A binder for this site on the Mog1p/PsbP-like protein from Agaricales has to cover exposed hydrophobic side chains while accommodating the charged groups, many of them acidic, that lie among them. Much of the surface is loop, where backbone groups also need hydrogen-bond partners.

Target sequence: MSTSVLCNLFGGAIKAKLPITLIDASDLRQIPDTQEVFLYPQSGISVIVEILERVEATGNTDAVRFHFDSLAHDNSAESSQSDSIVIIPNDRGDNTPSAIVLTGSQKVPKFNQSAADDVRILMSLFRVETKNADLVVTFNVPVSSQDGGAVGEEGWRAAKSDFENMIRSFRIVDYGLFA

Starting minibinder, 76 residues: MKRKKKNKLKVKPKIRKFNREKFLETLIELAENGLLEIIKEWLSLPFEDDDDYWVSDEEFDSILKEFEEELKKRKQ

The predicted pose of the binder on its target:
């Protein structure tokens, strides 16, 4: 049974539910002011929330694909595949944009390893048009890795559930964050 | 094409003082869960705009040595 709690992100300017057991990576090293990073304590799954300048794209689908492809470039991915793009609407009645959600995978090389990790990616894009900002939430879910952090299908299903809980609870409380 | 970072934030986290005890406890938890190689790699990665004000290289090496000593004690 996974227990989630409403967490303060970026000093409370953003709130979202995350499993209570996740480790805040800022306990291990300095994290850029534009990021929040969390680690699962019993697997190699990581969660990154990142504030970026809005990308120019012809539509929401192209925008989230741009971010996914940019992540592949940053990862030096040997391969990258997008499986689905869907919109999860904001049903709460607040001003937080609807989530543009991409599910895909990347083969990511690791330093000093003969085989790349097989990483499933859950990515959500929130477009804050009035602030020229893109908020990107990424779950990196290794399903094959020489490092011992990979999860099986049960772990993948649990990660998808955690991701959905986070995304459906994701609320921008203070838009002054983007000033 | 790289994504650009948003460089203006109204609400920034306060600069946190390094907590050596919490750091070691967290590292040990992750190592005991079989994630040692992942953590070592992650801690060694450079960050694009990281100023590296957390600790000096000498202090970091000292911390890693203490971590390894603590792991040896827990294997006894």
């Amino acid at each position: 049974m996974s227990t989630s709690v409403l967490c303060n992100l970026f000093g409370g300017a953003i709130k979202a539910k995350l499993p209570i057991t996740l480790i805040d990576a800022s306990d291990l090293r300095q994290i850029p002011d534009t990021q929040e990073v969390f680690l699962y304590p019993q697997s190699g799954i990581s969660v990154i929330v990142e504030i970026l300048e809005r990308v120019e794209a012809t539509g929401n689908t192209d925008a989230v694909r741009f971010h996914f492809d940019s992540l592949a470039h940053d990862n030096s991915a040997e391969s990258s595949q997008s499986d689905s793009i869907v919109i999860i609407p904001n049903d709460r009645g607040d001003n937080t944009p609807s989530a543009i959600v991409l599910t895909g995978s990347q083969k990511v090389p690791k330093f000093n390893q003969s085989a790349a990790d097989d990483v499933r990616i859950l990515m959500s894009l929130f477009r804050v048009e009035t602030k020229n900002a893109d908020l990107v939430v990424t779950f990196n879910v290794p399903v094959s890795s020489q490092d011992g952090g990979a999860v099986g299908e049960e772990g993948w299903r649990a990660a998808k559930s955690d991701f959905e809980n986070m995304i459906r609870s994701f609320r921008i409380v203070d838009y002054g964050l983007f000033a | 094409m790289k994504r650009k970072k948003k460089n203006k934030l109204k609400v920034k986290p306060k600069i946190r003082k390094f907590n050596r005890e919490k750091f070691l406890e967290t590292l040990i938890e992750l190592a005991e869960n079989g994630l040692l190689e992942i953590i070592k790699e992650w801690l060694s990665l450079p960050f694009e705009d990281d100023d590296d004000y957390w600790v000096s290289d000498e202090e970091f090496d000292s911390i890693l040595k203490e971590f390894e000593e603590e792991l040896k004690k827990r294997k006894q």

All structures are computed, and every outcome comes from comparing predicted interfaces rather than from measurement. Substitutions are always in the binder, and each mutant is judged against the parent, the best design so far.

## Mutant 1: K8R/L30E

Binder K8, in the N-terminal loop, grazes target L177, F178 and A179, while L30 in helix 1 rests on target I23 and P41. Here's the takeaway for K8R/L30E: predicted binding deteriorates sharply.

The mutant cannot be placed reliably on the target. A carboxylate against a nonpolar patch is a plausible cause, though the two substitutions are not separated. The starting design remains the parent.

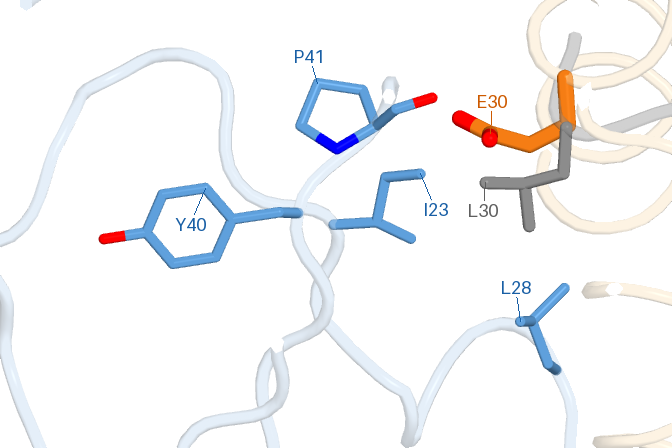
L30E near target I23, L28, Y40 and P41, with the old side chain gray, the new one orange and target residues blue. These views use one predicted model apiece and draw its polar contacts as dashes; the description keeps to bonds found in a majority of the models.

## Mutant 2: F47D/S62E

Binder loop residue F47 lies against target R29 and P32; S62 in helix 3 has no lasting contact. The computed verdict on F47D/S62E is inconsequential.

D47 forms a salt bridge with target R29, and binder D52 gains a backbone hydrogen bond with target Q30. These polar contacts may simply offset the lost aromatic packing. Neither substitution is kept.

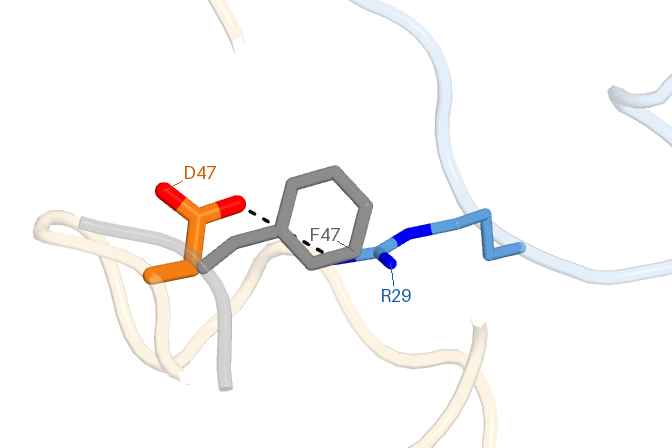
F47D beside target R29, with the old binder laid onto the new pose.

## Mutant 3: K22Y/G34Y

Binder K22 in helix 1 contacts target D27, and loop residue G34 brushes target D147 and G148. The predicted outcome of K22Y/G34Y is a loss of binding.

No dependable pose emerges. Removing a positive charge near an aspartate could hurt, as could putting a ring in place of a flexible glycine. The parent stays.

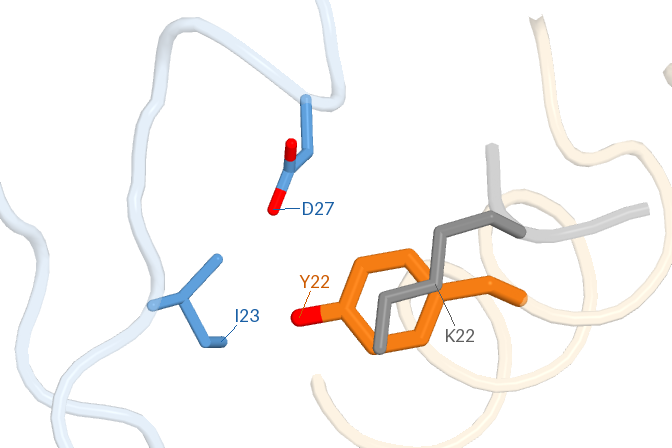
K22Y near target I23 and D27.

## Mutant 4: F23G/E37L

Binder F23 in helix 1 sits against target L28, while E37 in helix 2 only just reaches target D147. For F23G/E37L, modelled binding is much lower.

The complex is too uncertain to show new contacts. Glycine removes a hydrophobic side chain and tends to destabilize helices, which makes it a suspect, but E37L may contribute. Both are dropped.

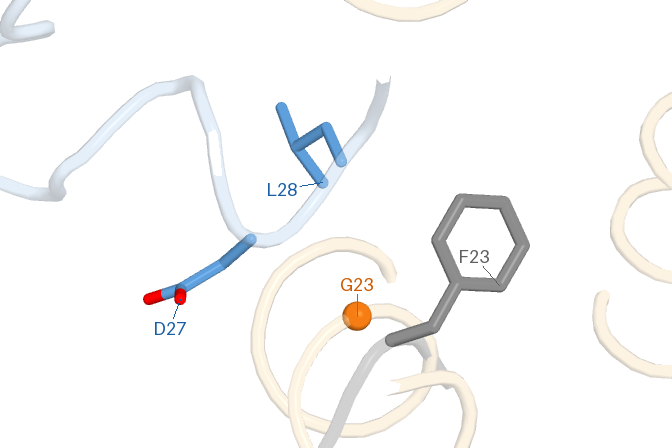
F23G near target D27 and L28.

## Mutant 5: I39L

Binder I39 in helix 2 makes no consistent contact with the target. According to the structural model, I39L leaves binding essentially unaffected.

The new leucine reaches target L28, while binder W42 leaves that residue for target V37 and L39. Packing seems to be redistributed with little net gain, and the substitution is not kept.

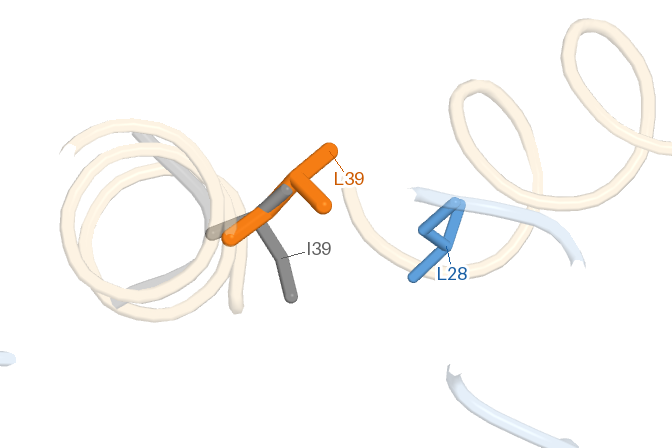
I39L beside target L28.

## Mutant 6: K4R

Binder K4, in the N-terminal loop, touches target E53 and shares a backbone hydrogen bond with it. The takeaway for K4R is that predicted binding holds steady.

R4 forms salt bridges with target E50 and D74, hydrogen-bonds to S70 and lies against L52, F66 and H67. In the parent, binder R3 fills this site, and it now loses several of those contacts. One arginine apparently replaces another as the loop slides. The parent stays.

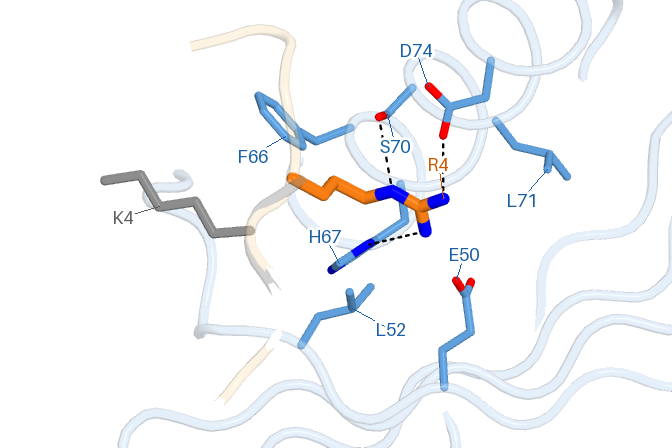
K4R among target E50, L52, F66, H67, S70 and D74.

## Mutant 7: K2R

Binder K2, near the tip of the same loop, skims target S70. The modelled verdict on K2R is inconsequential.

R2 skims that serine just as lightly, consistent with a swap that preserves charge and finds no new partner. The parent is unchanged.

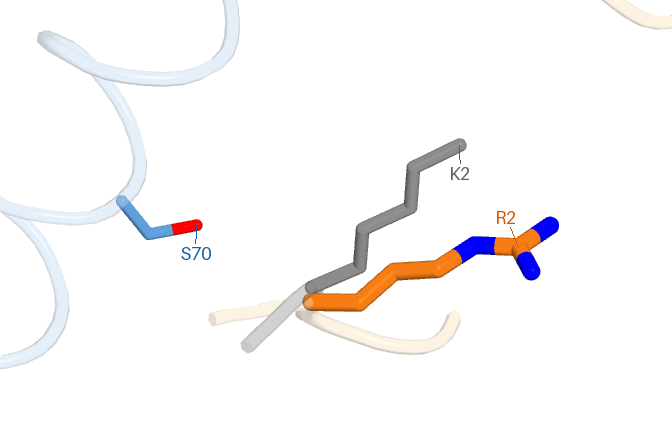
K2R near target S70.

## Mutant 8: K8Y

Binder loop residue K8 has only glancing contact with target L177, F178 and A179. The computed outcome of K8Y is no real change in binding.

Y8 settles against target T34, E50 and L52, hydrogen-bonding to Q35 and E50. Binder K6 pairs with target E50 and D74, while binder R3 loses contacts there. The loop again seems to trade one arrangement for a comparable one, and K8Y is set aside.

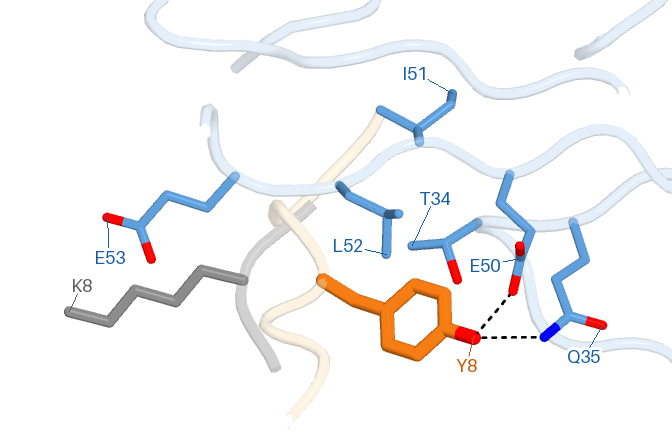
K8Y near target T34, Q35, E50 and L52, with the old binder laid onto the new pose.

## Mutant 9: F23L/L71M

Binder F23 in helix 1 meets target L28, whereas L71 in helix 3 has no stable target partner. For F23L/L71M, predicted binding is steady.

L23 still touches target L28, suggesting that this contact needs no aromatic ring. Elsewhere, binder K12 gains a salt bridge with target D174, and binder R3 lets go of target H67 and S70. The pair is not carried forward.

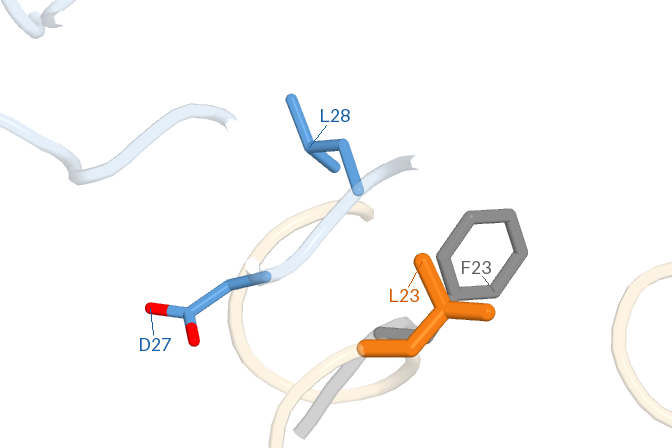
F23L near target D27 and L28.

## Mutant 10: V11M

Binder V11, in the N-terminal loop, lightly touches target F10 and L177. The modelled interaction between the target and the V11M mutant is largely unaffected.

M11 lies against target G11, A13 and L177. The cost of ordering a flexible side chain may cancel the added contact. The starting design is still the parent.

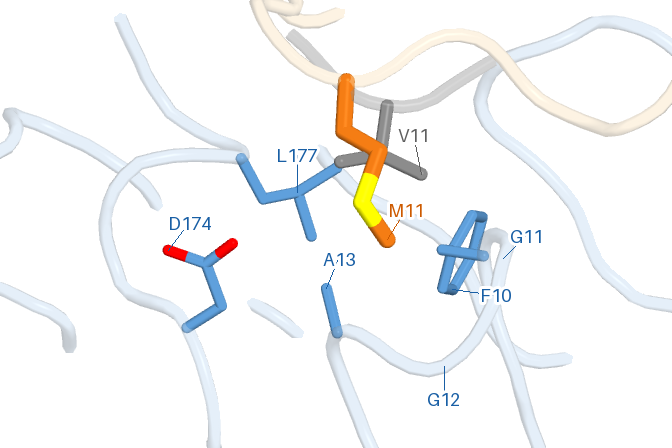
V11M near target F10, G11, A13 and L177.

## Mutant 11: K2R/L45I

Binder K2 grazes target S70, and L45, in the loop after helix 2, hydrogen-bonds through its backbone to target R29. According to the structural model, K2R/L45I increases binding.

I45 keeps the hydrogen bond and adds packing against target R29, while R2 merely brushes target D74. Binder E37 and E41 gain contact with target D147, and E41 hydrogen-bonds to target Q113, although binder K6 releases target I51.

Because K2R alone is neutral, the beta-branched isoleucine may be responsible, but a joint effect remains possible. K2R/L45I becomes the parent.

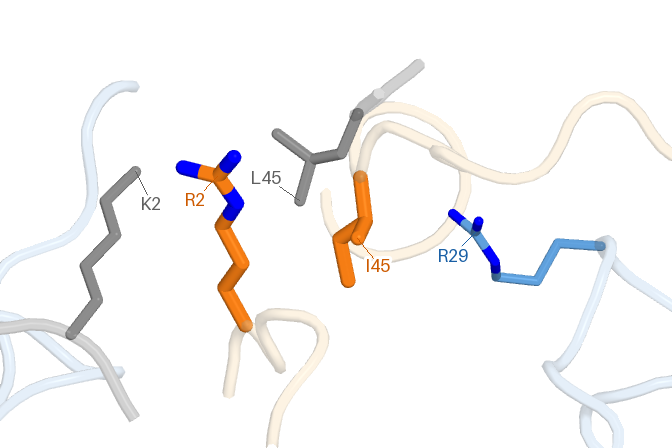
K2R/L45I with target R29, the old binder laid onto the new pose.

## Mutant 12: K10R/L43Q

In the new parent, loop residue K10 skims target L177, F178 and A179, and L43 in helix 2 just reaches target L28. Here's the takeaway for K10R/L43Q: computed binding deteriorates.

R10 makes a backbone hydrogen bond with target A179, and Q43 grazes target R29. Binder K14 loses its salt bridge with target E36, and binder W42 its contact with target L39. These losses may explain the decline, but neither substitution can be singled out. Both are dropped.

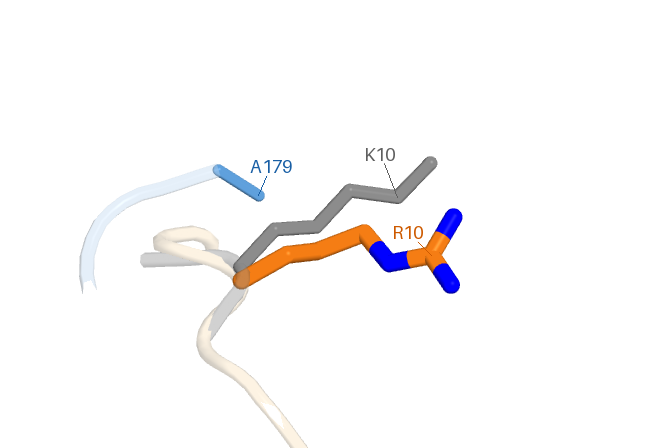
K10R beside target A179.

## Mutant 13: T26V/E41D

Binder T26 in helix 1 rests on target I23 and L28. E41 in helix 2 forms a salt bridge with target K110 and a hydrogen bond with target Q113, despite lying against the like-charged target D147. The predicted outcome of T26V/E41D is a loss of binding.

V26 retains both partners, but D41 holds no steady contact. Aspartate, one methylene shorter, probably cannot reach, though a cost from valine is not excluded. The parent stays.

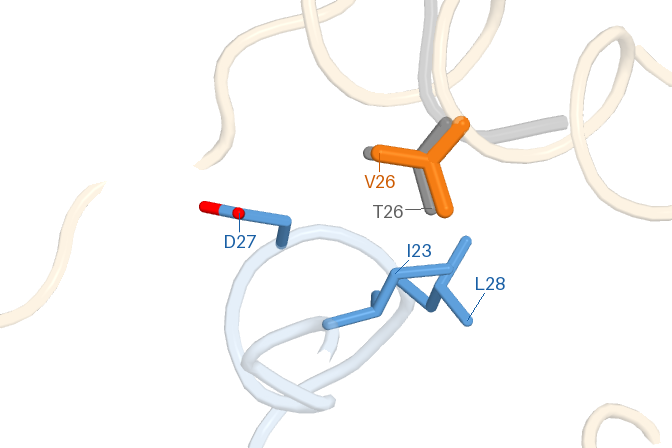
T26V near target I23, D27 and L28.

## Mutant 14: L30F

Binder L30 in helix 1 covers target I23 and P41. For L30F, expected binding is about the same.

F30 keeps both contacts and adds target L39, but binder L27 and W54 lose touch with target L28. The ring seems to fit at its neighbors' expense, and it is not kept.

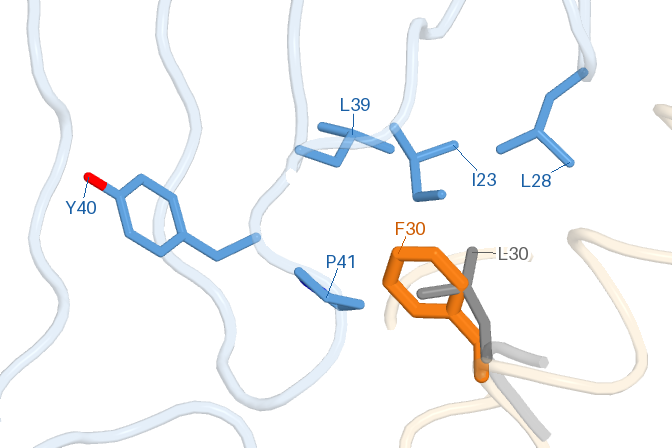
L30F among target I23, L28, L39, Y40 and P41.

## Mutant 15: F23L

Binder F23 in helix 1, which lies against target L28, now changes alone. The predicted interaction between the target and the F23L mutant benefits.

L23 preserves the contact, and binder L30 now reaches target L28 too. A smaller hydrophobic side chain may let the helix settle more closely, whereas glycine would leave nothing to pack. The neutral result of mutant 9 could reflect L71M or the different parent. F23L is carried forward.

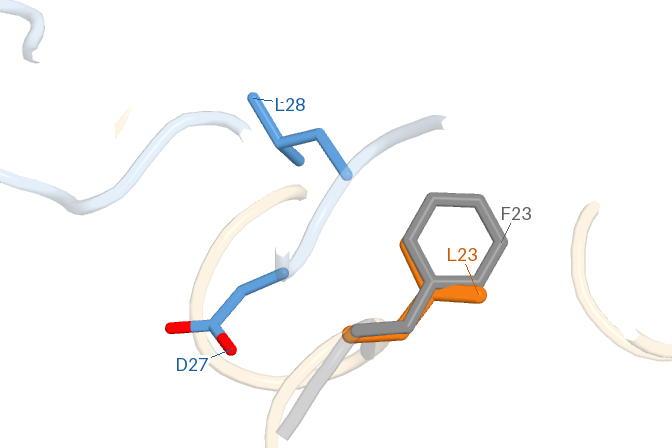
F23L beside target D27 and L28.

## The resulting design

The best design is K2R/F23L/L45I, with a confidently modelled interface and predicted binding far better than at the start.

Final sequence: MRRKKKNKLKVKPKIRKFNREKLLETLIELAENGLLEIIKEWLSIPFEDDDDYWVSDEEFDSILKEFEEELKKRKQ

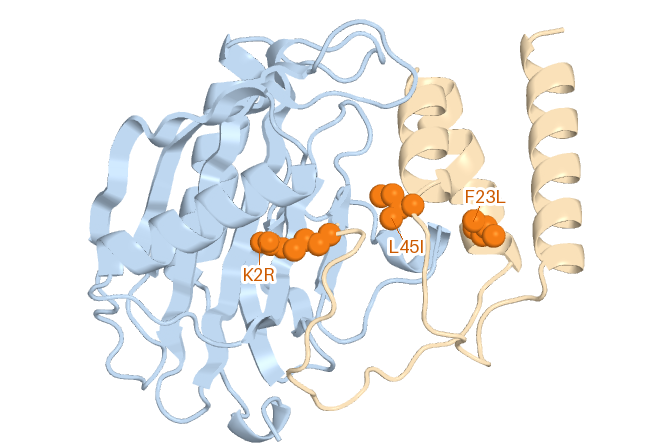
The final complex, with the target pale blue, the binder pale orange and the substituted side chains as orange spheres.

## What the target wants

The predictions favor a largely hydrophobic helix face over target I23, L28 and P41, supplied by binder L23, T26, L27 and L30. Leucine is preferred to phenylalanine at position 23 in the final background, and either serves at 30. Binder W42, I45, F47 and W54 engage the target stretch from L28 to P32 through packing and backbone hydrogen bonds.

Around this core, the models favor charged side chains with enough reach: binder E41 to target K110, binder K14 to target E36, and a basic residue to target E50 and D74. Binder R2 finally fills that last role, but several N-terminal residues can, and single substitutions in that loop bring no predicted gain.

The predictions argue against glycine at binder position 23, an acid at 30 and a shorter acid at 41, as well as K22Y/G34Y and K10R/L43Q. Each of these warnings comes from a double mutant, so blame for any one position remains an inference.